Tuning a nanobody against a Legionella DJ-1/PfpI family protein

The target was a DJ-1/PfpI family protein from Legionella pneumophila, possibly just one domain of it. The site combined a helical face with neighbouring strands and loops, offering aromatic, aliphatic and charged side chains.

Target sequence: MPTSKKILMIVGDFNEDLEVYFPYQAMLMNNYLIDTVSPGKNKGDFIQTAVHDLDKPHLQSYTEKLGHLFPITADFSKITLKDYDALIIPGGRAAEYQRLNKDILAITRHFHETNKPIACICHGIQILAEALRNPVI

Starting nanobody (VHH): QVQLQESGGGLVQAGGSLRLSCAASGNISSINNWGWYRQAPGKEREFVAGIFLSYPYYADSVKGRFTISRDNAKNTVYLQMNSLKPEDTAVYYCAAPSYESRGPYWGQGTQVTVSS

The predicted pose of the binder on its target:
Amino acid sequence: MPTSKKILMIVGDFNEDLEVYFPYQAMLMNNYLIDTVSPGKNKGDFIQTAVHDLDKPHLQSYTEKLGHLFPITADFSKITLKDYDALIIPGGRAAEYQRLNKDILAITRHFHETNKPIACICHGIQILAEALRNPVI
Amino acid sequence: QVQLQESGGGLVQAGGSLRLSCAASGNISSINNWGWYRQAPGKEREFVAGIFLSYPYYADSVKGRFTISRDNAKNTVYLQMNSLKPEDTAVYYCAAPSYESRGPYWGQGTQVTVSS
């Protein structure tokens, strides 16, 4: 193929472990280029993933165990949004603070406004919902 | 529980090549990302190259000149450094993150000196 698609993946501490690893590997298996970024982080930094604790199914919600250190492969402050073809937003606890981050919301709006695909997983949908929120409604 | 040992450093003239190795021992099944970092005198340690699963990524300053690779059978990661420049002079450290510690495991470092 003459040009590979390039994917932006916004990650953060306490993303659900499988929700970052699986999409990352899936993109590589399809020969896409993929960068992982997080506000305030650069290449060589990490986020700490979390694993859903399934041992307490009687509770109305869940707690988590620590997952892996997941790498940041691009500098958040240096990304050029027009170079990316799609956005991936994994879920987990990270969405609780990511949906309040104005830079993440602005990035998300860019992909929406330029008609580029946005994939949200689990609680990652909260970022999309907040980015597209109509304040009149 | 993971120990990392670098080797392959040395003195080389500008334009030359070196290959660094980092051998891991201990509970290596927990290692999913390997990295090379370097620290020149009077400077902060900086990222050089990483390999996550099988996907390599590089600092801008070395992209196109350095190649990271891994050999799972030998539990070893390599850094092939080509077209070396004097500004590549530094102590090079191997790093591997693990759940079993609160930060990456670090090797002791290997000196790379590039003369002009």
């Amino acid at each position: 193929m003459p040009t590979s698609k390039k994917i932006l993946m916004i990650v953060g501490d306490f993303n659900e472990d499988l929700e970052v690893y699986f999409p990352y590997q899936a993109m590589l298996m399809n020969n896409y280029l993929i960068d992982t970024v997080s506000p305030g982080k650069n290449k060589g930094d990490f986020i700490q993933t979390a694993v859903h604790d399934l041992d307490k199914p009687h509770l109305q919600s869940y707690t988590e165990k620590l997952g892996h250190l997941f790498p940041i492969t691009a500098d958040f402050s240096k990304i050029t949004l027009k170079d990316y073809d799609a956005l991936i937003i994994p879920g987990g606890r990270a969405a609780e603070y990511q949906r309040l981050n104005k830079d993440i919301l602005a990035i998300t709006r860019h992909f929406h406004e330029t008609n580029k695909p946005i994939a949200c997983i689990c609680h990652g949908i909260q970022i999309l919902a907040e980015a597209l929120r109509n304040p009149v409604i | 529980q993971v120990q990392l040992q670098e080797s392959g450093g040395g003195l080389v003239q500008a334009g030359g090549s070196l290959r660094l190795s980092c051998a891991a021992s201990g509970n290596i099944s927990s290692i999913n990302n390997w990295g090379w970092y370097r620290q020149a005198p009077g400077k902060e340690r900086e990222f050089v190259a990483g390999i996550f699963l099988s996907y390599p990524y590089y600092a801008d300053s070395v992209k196109g000149r350095f190649t990271i690779s891994r050999d799972n059978a030998k539990n070893t990661v390599y850094l092939q450094m080509n077209s070396l420049k004097p500004e590549d002079t530094a102590v090079y450290y191997c790093a591997a993150p693990s759940y079993e510690s609160r930060g990456p495991y670090w090797g002791q470092g290997t000196q790379v000196t590039v003369s002009s």

Numbering runs sequentially along each chain rather than following an antibody scheme. All structures and binding outcomes here were computational predictions, not measurements. The starting nanobody had no reliable bound pose, and each candidate was built from and compared with the baseline, meaning the best design up to that point.

The first candidate changed the binder's Tyr55 to Phe in CDR2, where no contacts could yet be assigned. Predicted affinity fell, and the mutation was dropped. Removing the hydroxyl left the pose unresolved, so there were no contacts to explain the decline.

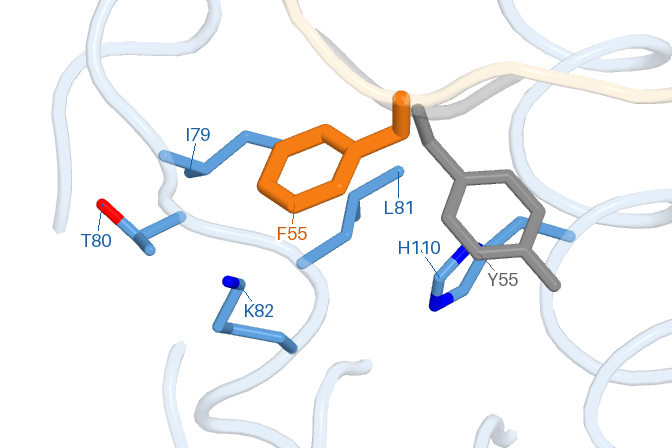
Tyr55 to Phe near target Ile79, Thr80, Leu81 and Lys82, with the old binder laid onto the new pose (old side chain gray, new orange, target residues blue). Each close-up shows one of several predicted models, with close polar atoms joined by dashes; the text counts only contacts that most of the models share.

The next mutation at that unplaced residue was Tyr55 to His. It outperformed the start in silico and became the baseline. A credible pose emerged, with His55 against target Tyr24 and Leu28. A smaller ring with polar nitrogens may have fitted the edge of this hydrophobic patch better than Tyr or Phe.

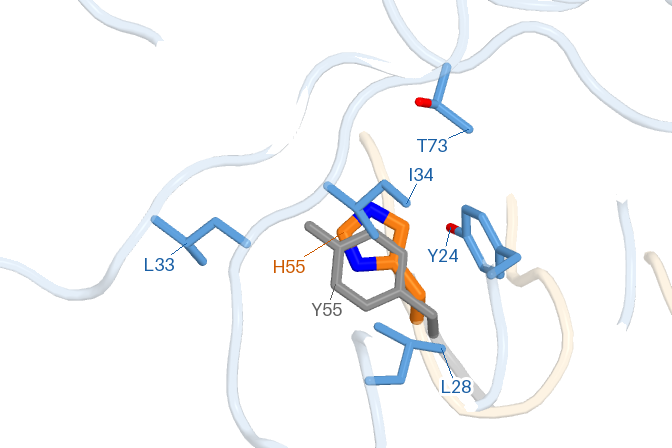
Tyr55 to His, with target Tyr24, Leu28 and Thr73.

In CDR1, the binder's Asn33 rested against target Pro71, and the next candidate changed Asn33 to Tyr. Predicted affinity rose, so Tyr33 was carried forward. It kept Pro71 and also reached target Phe46, although binder Tyr99 lost contact with target Gly67. Aromatic rings sit well against both proline and phenylalanine, and the larger side chain probably covered a surface that Asn could not span.

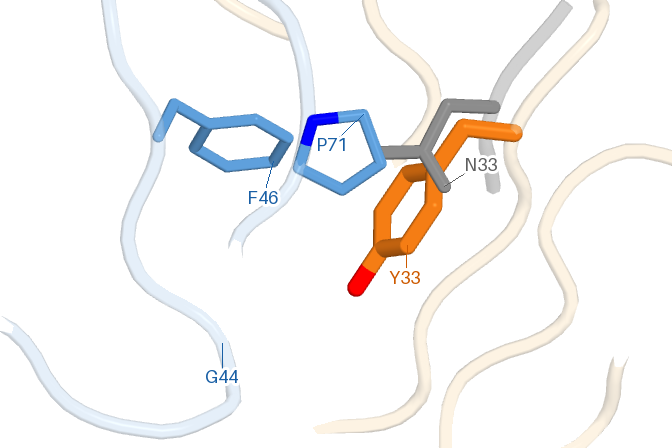
Asn33 to Tyr, with target Gly44, Phe46 and Pro71.

Then came Phe52 to Lys, at a CDR2 residue nestled among target Tyr21, Tyr24, Phe70 and Pro71. This was predicted to be severely damaging, and Phe52 stayed. The variant could no longer be placed reliably. A flexible, charged chain was presumably a poor substitute for a flat hydrophobic ring in such aromatic surroundings.

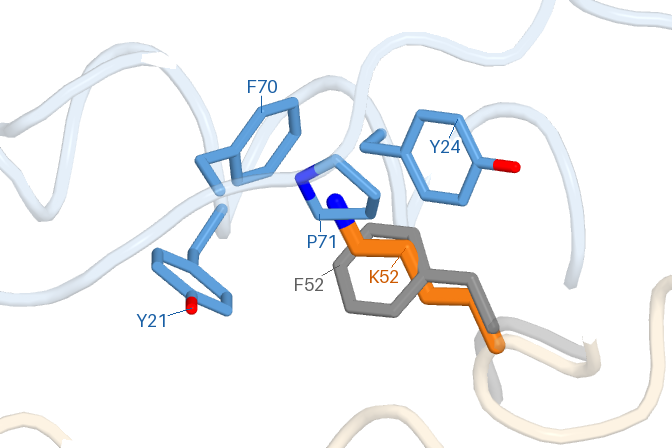
Phe52 to Lys, laid onto the earlier design's pose, with target Tyr21, Tyr24, Phe70 and Pro71.

Tyr99 to Phe altered a CDR3 residue that leaned on target His68. The mutation was predicted to be harmless but brought no gain, so it was not kept. Phe99 made the same contact, suggesting that the hydroxyl contributed little.

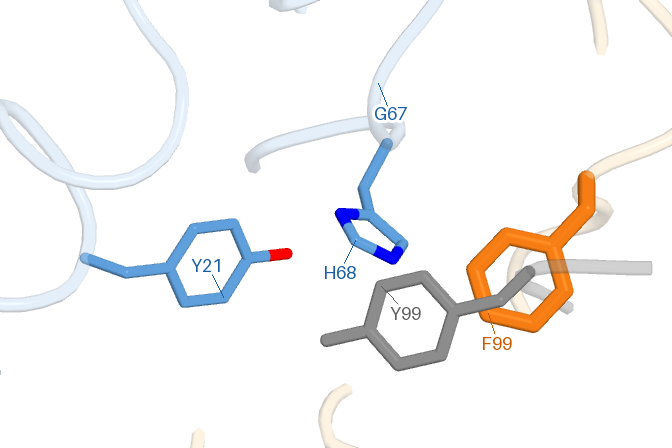
Tyr99 to Phe, with target Tyr21, Gly67 and His68.

The binder's Ala59, at the end of CDR2, only grazed target Lys43. With Ala59 to Trp, predicted affinity held about level and the baseline stood. The tryptophan found no lasting partner on the target, so its added surface apparently went unused.

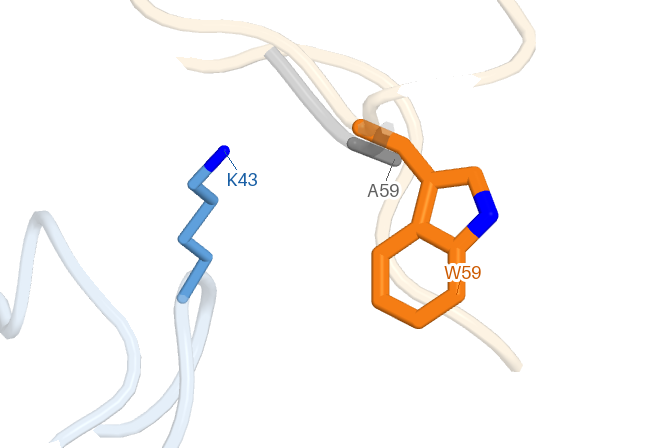
Ala59 to Trp, with target Lys43.

Nearby in CDR2, Tyr57 lay against target Thr73, and the following candidate changed Tyr57 to Gln. It underperformed badly in silico and was discarded. No dependable pose remained. Gln could still offer hydrogen bonds, so the loss of the broad ring was the likelier problem.

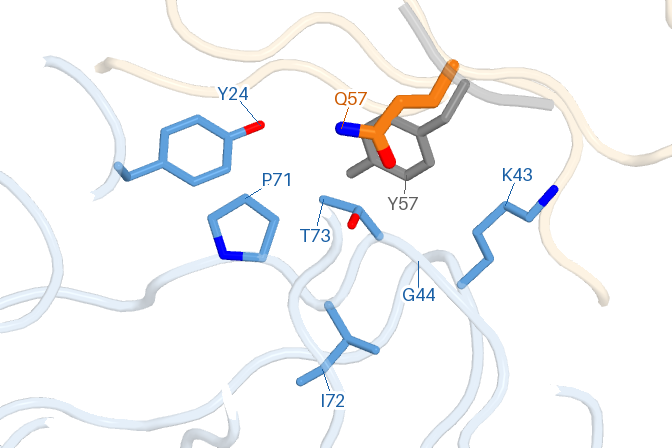
Tyr57 to Gln, with target Lys43, Pro71, Ile72 and Thr73.

His55 to Trp revisited a CDR2 residue that, in this baseline, contacted target Leu28. Predicted affinity fell sharply, and His55 was retained. As with Tyr and Phe there, the binder had no trustworthy pose, consistent with a position that had little room for anything larger than histidine.

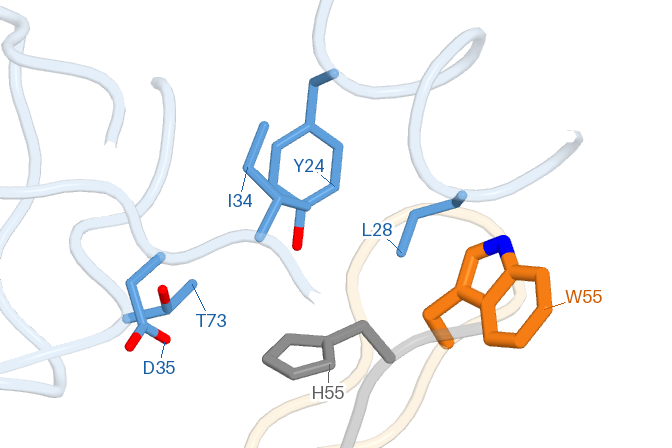
His55 to Trp, with target Tyr24, Leu28, Ile34 and Thr73.

Another candidate changed Tyr57 to Arg, replacing the ring beside target Thr73. It was far inferior by the score and was set aside. The pose again became uncertain. Arginine's length evidently did not stand in for an aromatic ring, and its charge may have been unwelcome near target Lys43.

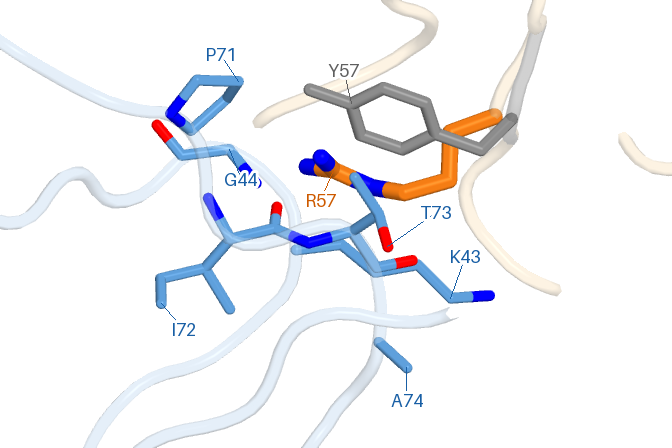
Tyr57 to Arg, laid onto the earlier design's pose, with target Lys43, Pro71 and Thr73.

Ser54 to His changed a CDR2 residue that just brushed target Leu28. It was predicted to be tolerated, with no real benefit, and Ser54 remained. His54 made no persistent contact, which suggested a position on the fringe of the interface.

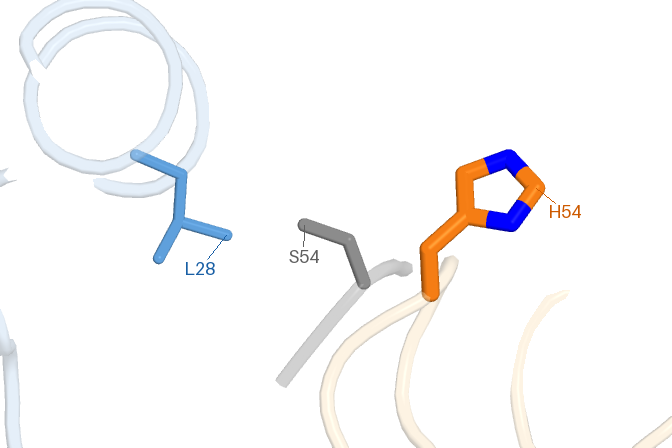
Ser54 to His, with target Leu28.

Next was Glu100 to Tyr in CDR3, where the glutamate had no stable target contact. This was predicted to be helpful and gave a new baseline. Tyr100 had no stable contact either, and binder His55 slipped away from target Leu28, so the contacts did not explain the gain. Removing a negative charge or altering the loop's shape might have contributed.

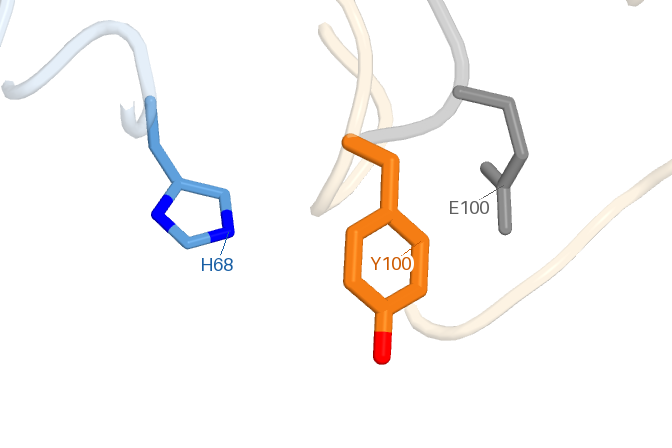
Glu100 to Tyr, with target His68.

On that background, Tyr33 to Asn restored the original CDR1 residue in place of the ring touching target Phe46 and Pro71. Predicted affinity dropped steeply, so Tyr33 stayed. Asn33 reached only Pro71. Binder Asn32 picked up target Tyr21 and binder Pro97 picked up target Phe46, but these contacts apparently could not make up for the missing ring.

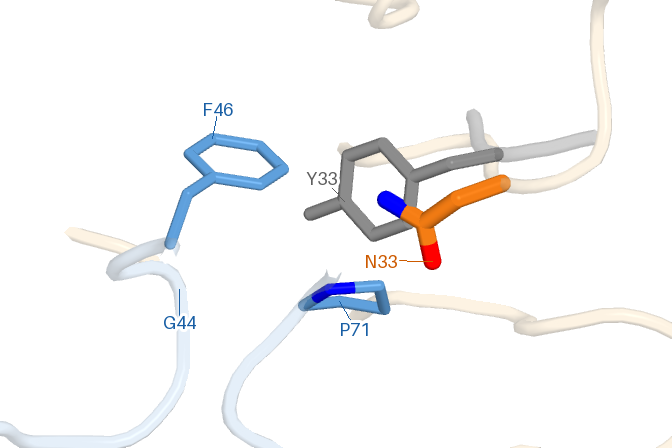
Tyr33 to Asn, with target Gly44, Phe46 and Pro71.

The binder's Arg102, in CDR3, skimmed target Gln48 and Leu69. Arg102 to Thr performed about the same in silico and was not adopted. The shorter threonine had no regular contact with the target, implying that the arginine's glancing contacts had been worth little.

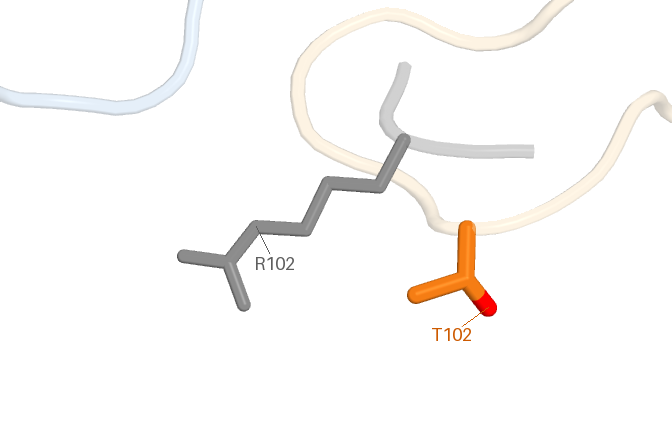
Arg102 to Thr, with the old binder laid onto the new pose and no target residue close enough to draw.

Back in CDR1, Asn32 to Trp replaced a residue that made only marginal contact with target Tyr21. The mutation was predicted to be advantageous and joined the baseline. Trp32 hydrogen bonded to Tyr21 and lay against both it and target His68, while binder Pro97 lost contact with target Leu69. Tryptophan combines a wide ring with a hydrogen bond donor, which plausibly suited these polar aromatic neighbours.

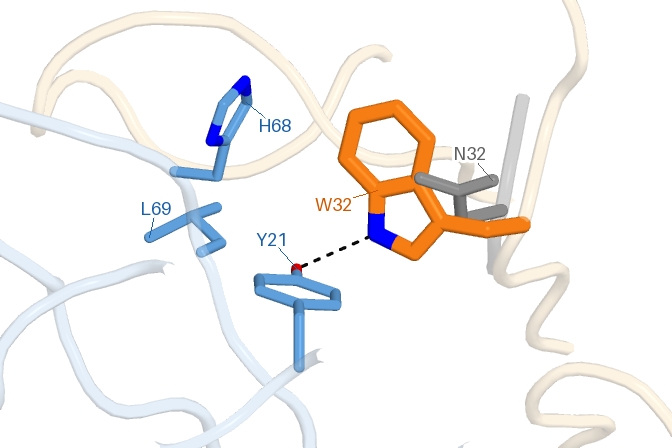
Asn32 to Trp, with target Tyr21, His68 and Leu69.

Tyr57 to Asp put an acid in place of the CDR2 ring resting on target Thr73. It was predicted to be very harmful and was rejected. Asp57 did form a salt bridge with target Lys43, and binder Phe52 gained target Gln25. However, binder Leu53 lost target Tyr24 and Leu28, and binder His55 lost target Thr73. Taken with Gln and Arg, this suggested that the tyrosine ring helped seat the whole loop, a job that a salt bridge could not take over.

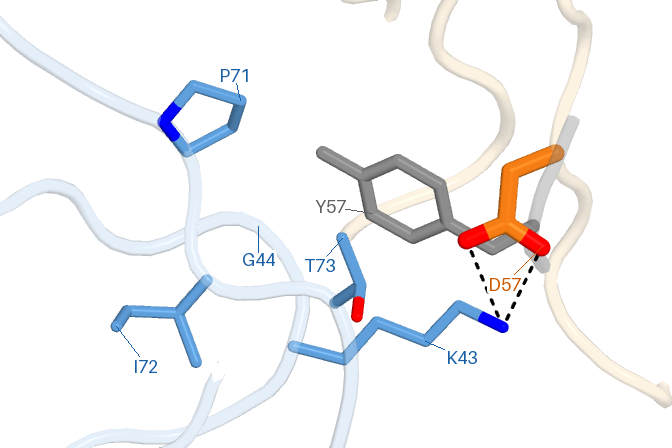
Tyr57 to Asp, with target Lys43, Pro71 and Thr73.

Tyr99 to Phe was then tried on the newer baseline, where this CDR3 tyrosine only lightly touched target His68. Predicted affinity was essentially unchanged, and Tyr99 stayed. Phe99 sat more fully against His68, but that contact seemed to matter little.

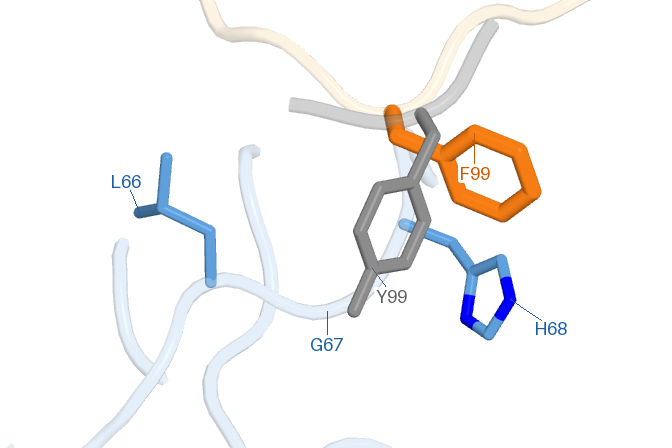
Tyr99 to Phe, with target Leu66, Gly67 and His68.

The best design overall carried Asn32 to Trp, Asn33 to Tyr, Tyr55 to His and Glu100 to Tyr. It was far superior to the start by the score, and its interface was predicted with confidence.

Final nanobody: QVQLQESGGGLVQAGGSLRLSCAASGNISSIWYWGWYRQAPGKEREFVAGIFLSHPYYADSVKGRFTISRDNAKNTVYLQMNSLKPEDTAVYYCAAPSYYSRGPYWGQGTQVTVSS

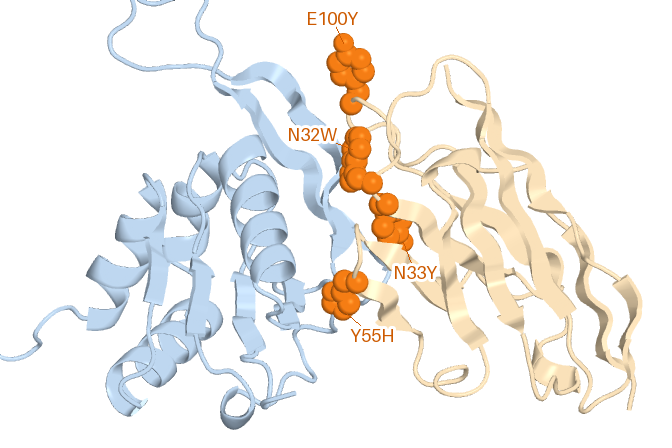
The whole final complex, with the target pale blue, the binder pale orange and the side chains that differ from the start as orange spheres.

For this target, the predictions favored aromatic side chains against its ring-rich surface. Binder Phe52 sat among target Tyr21, Tyr24, Phe70 and Pro71, Tyr33 covered Phe46 and Pro71, and Trp32 met His68 and hydrogen bonded to Tyr21. Binder position 55 favored compact His, finally beside target Leu28 and Thr73, and position 57 favored Tyr against Thr73. Binder Tyr100 reached target Leu66 in the final model, though that contact was not evident when it was introduced.

Other binder residues contributed contacts but were never varied. Leu53 lay along target Tyr24, Gln25 and Leu28, and Pro104 met Phe46 and Leu69. At the polar edge, Tyr37 hydrogen bonded to the backbone of target Gly44, Phe47 rested on Lys43 and Gly44, the Tyr58 backbone hydrogen bonded to Lys43, and Asp60 formed salt bridges with Lys43 and Lys78.

The predictions argued against trading the rings at binder positions 33, 52 and 57 for the polar or charged side chains tried, even when a salt bridge resulted, and against larger rings at 55. The substitutions at 54, 59, 99 and 102 made little difference, so extra bulk was favored mainly where the target offered a surface to meet it.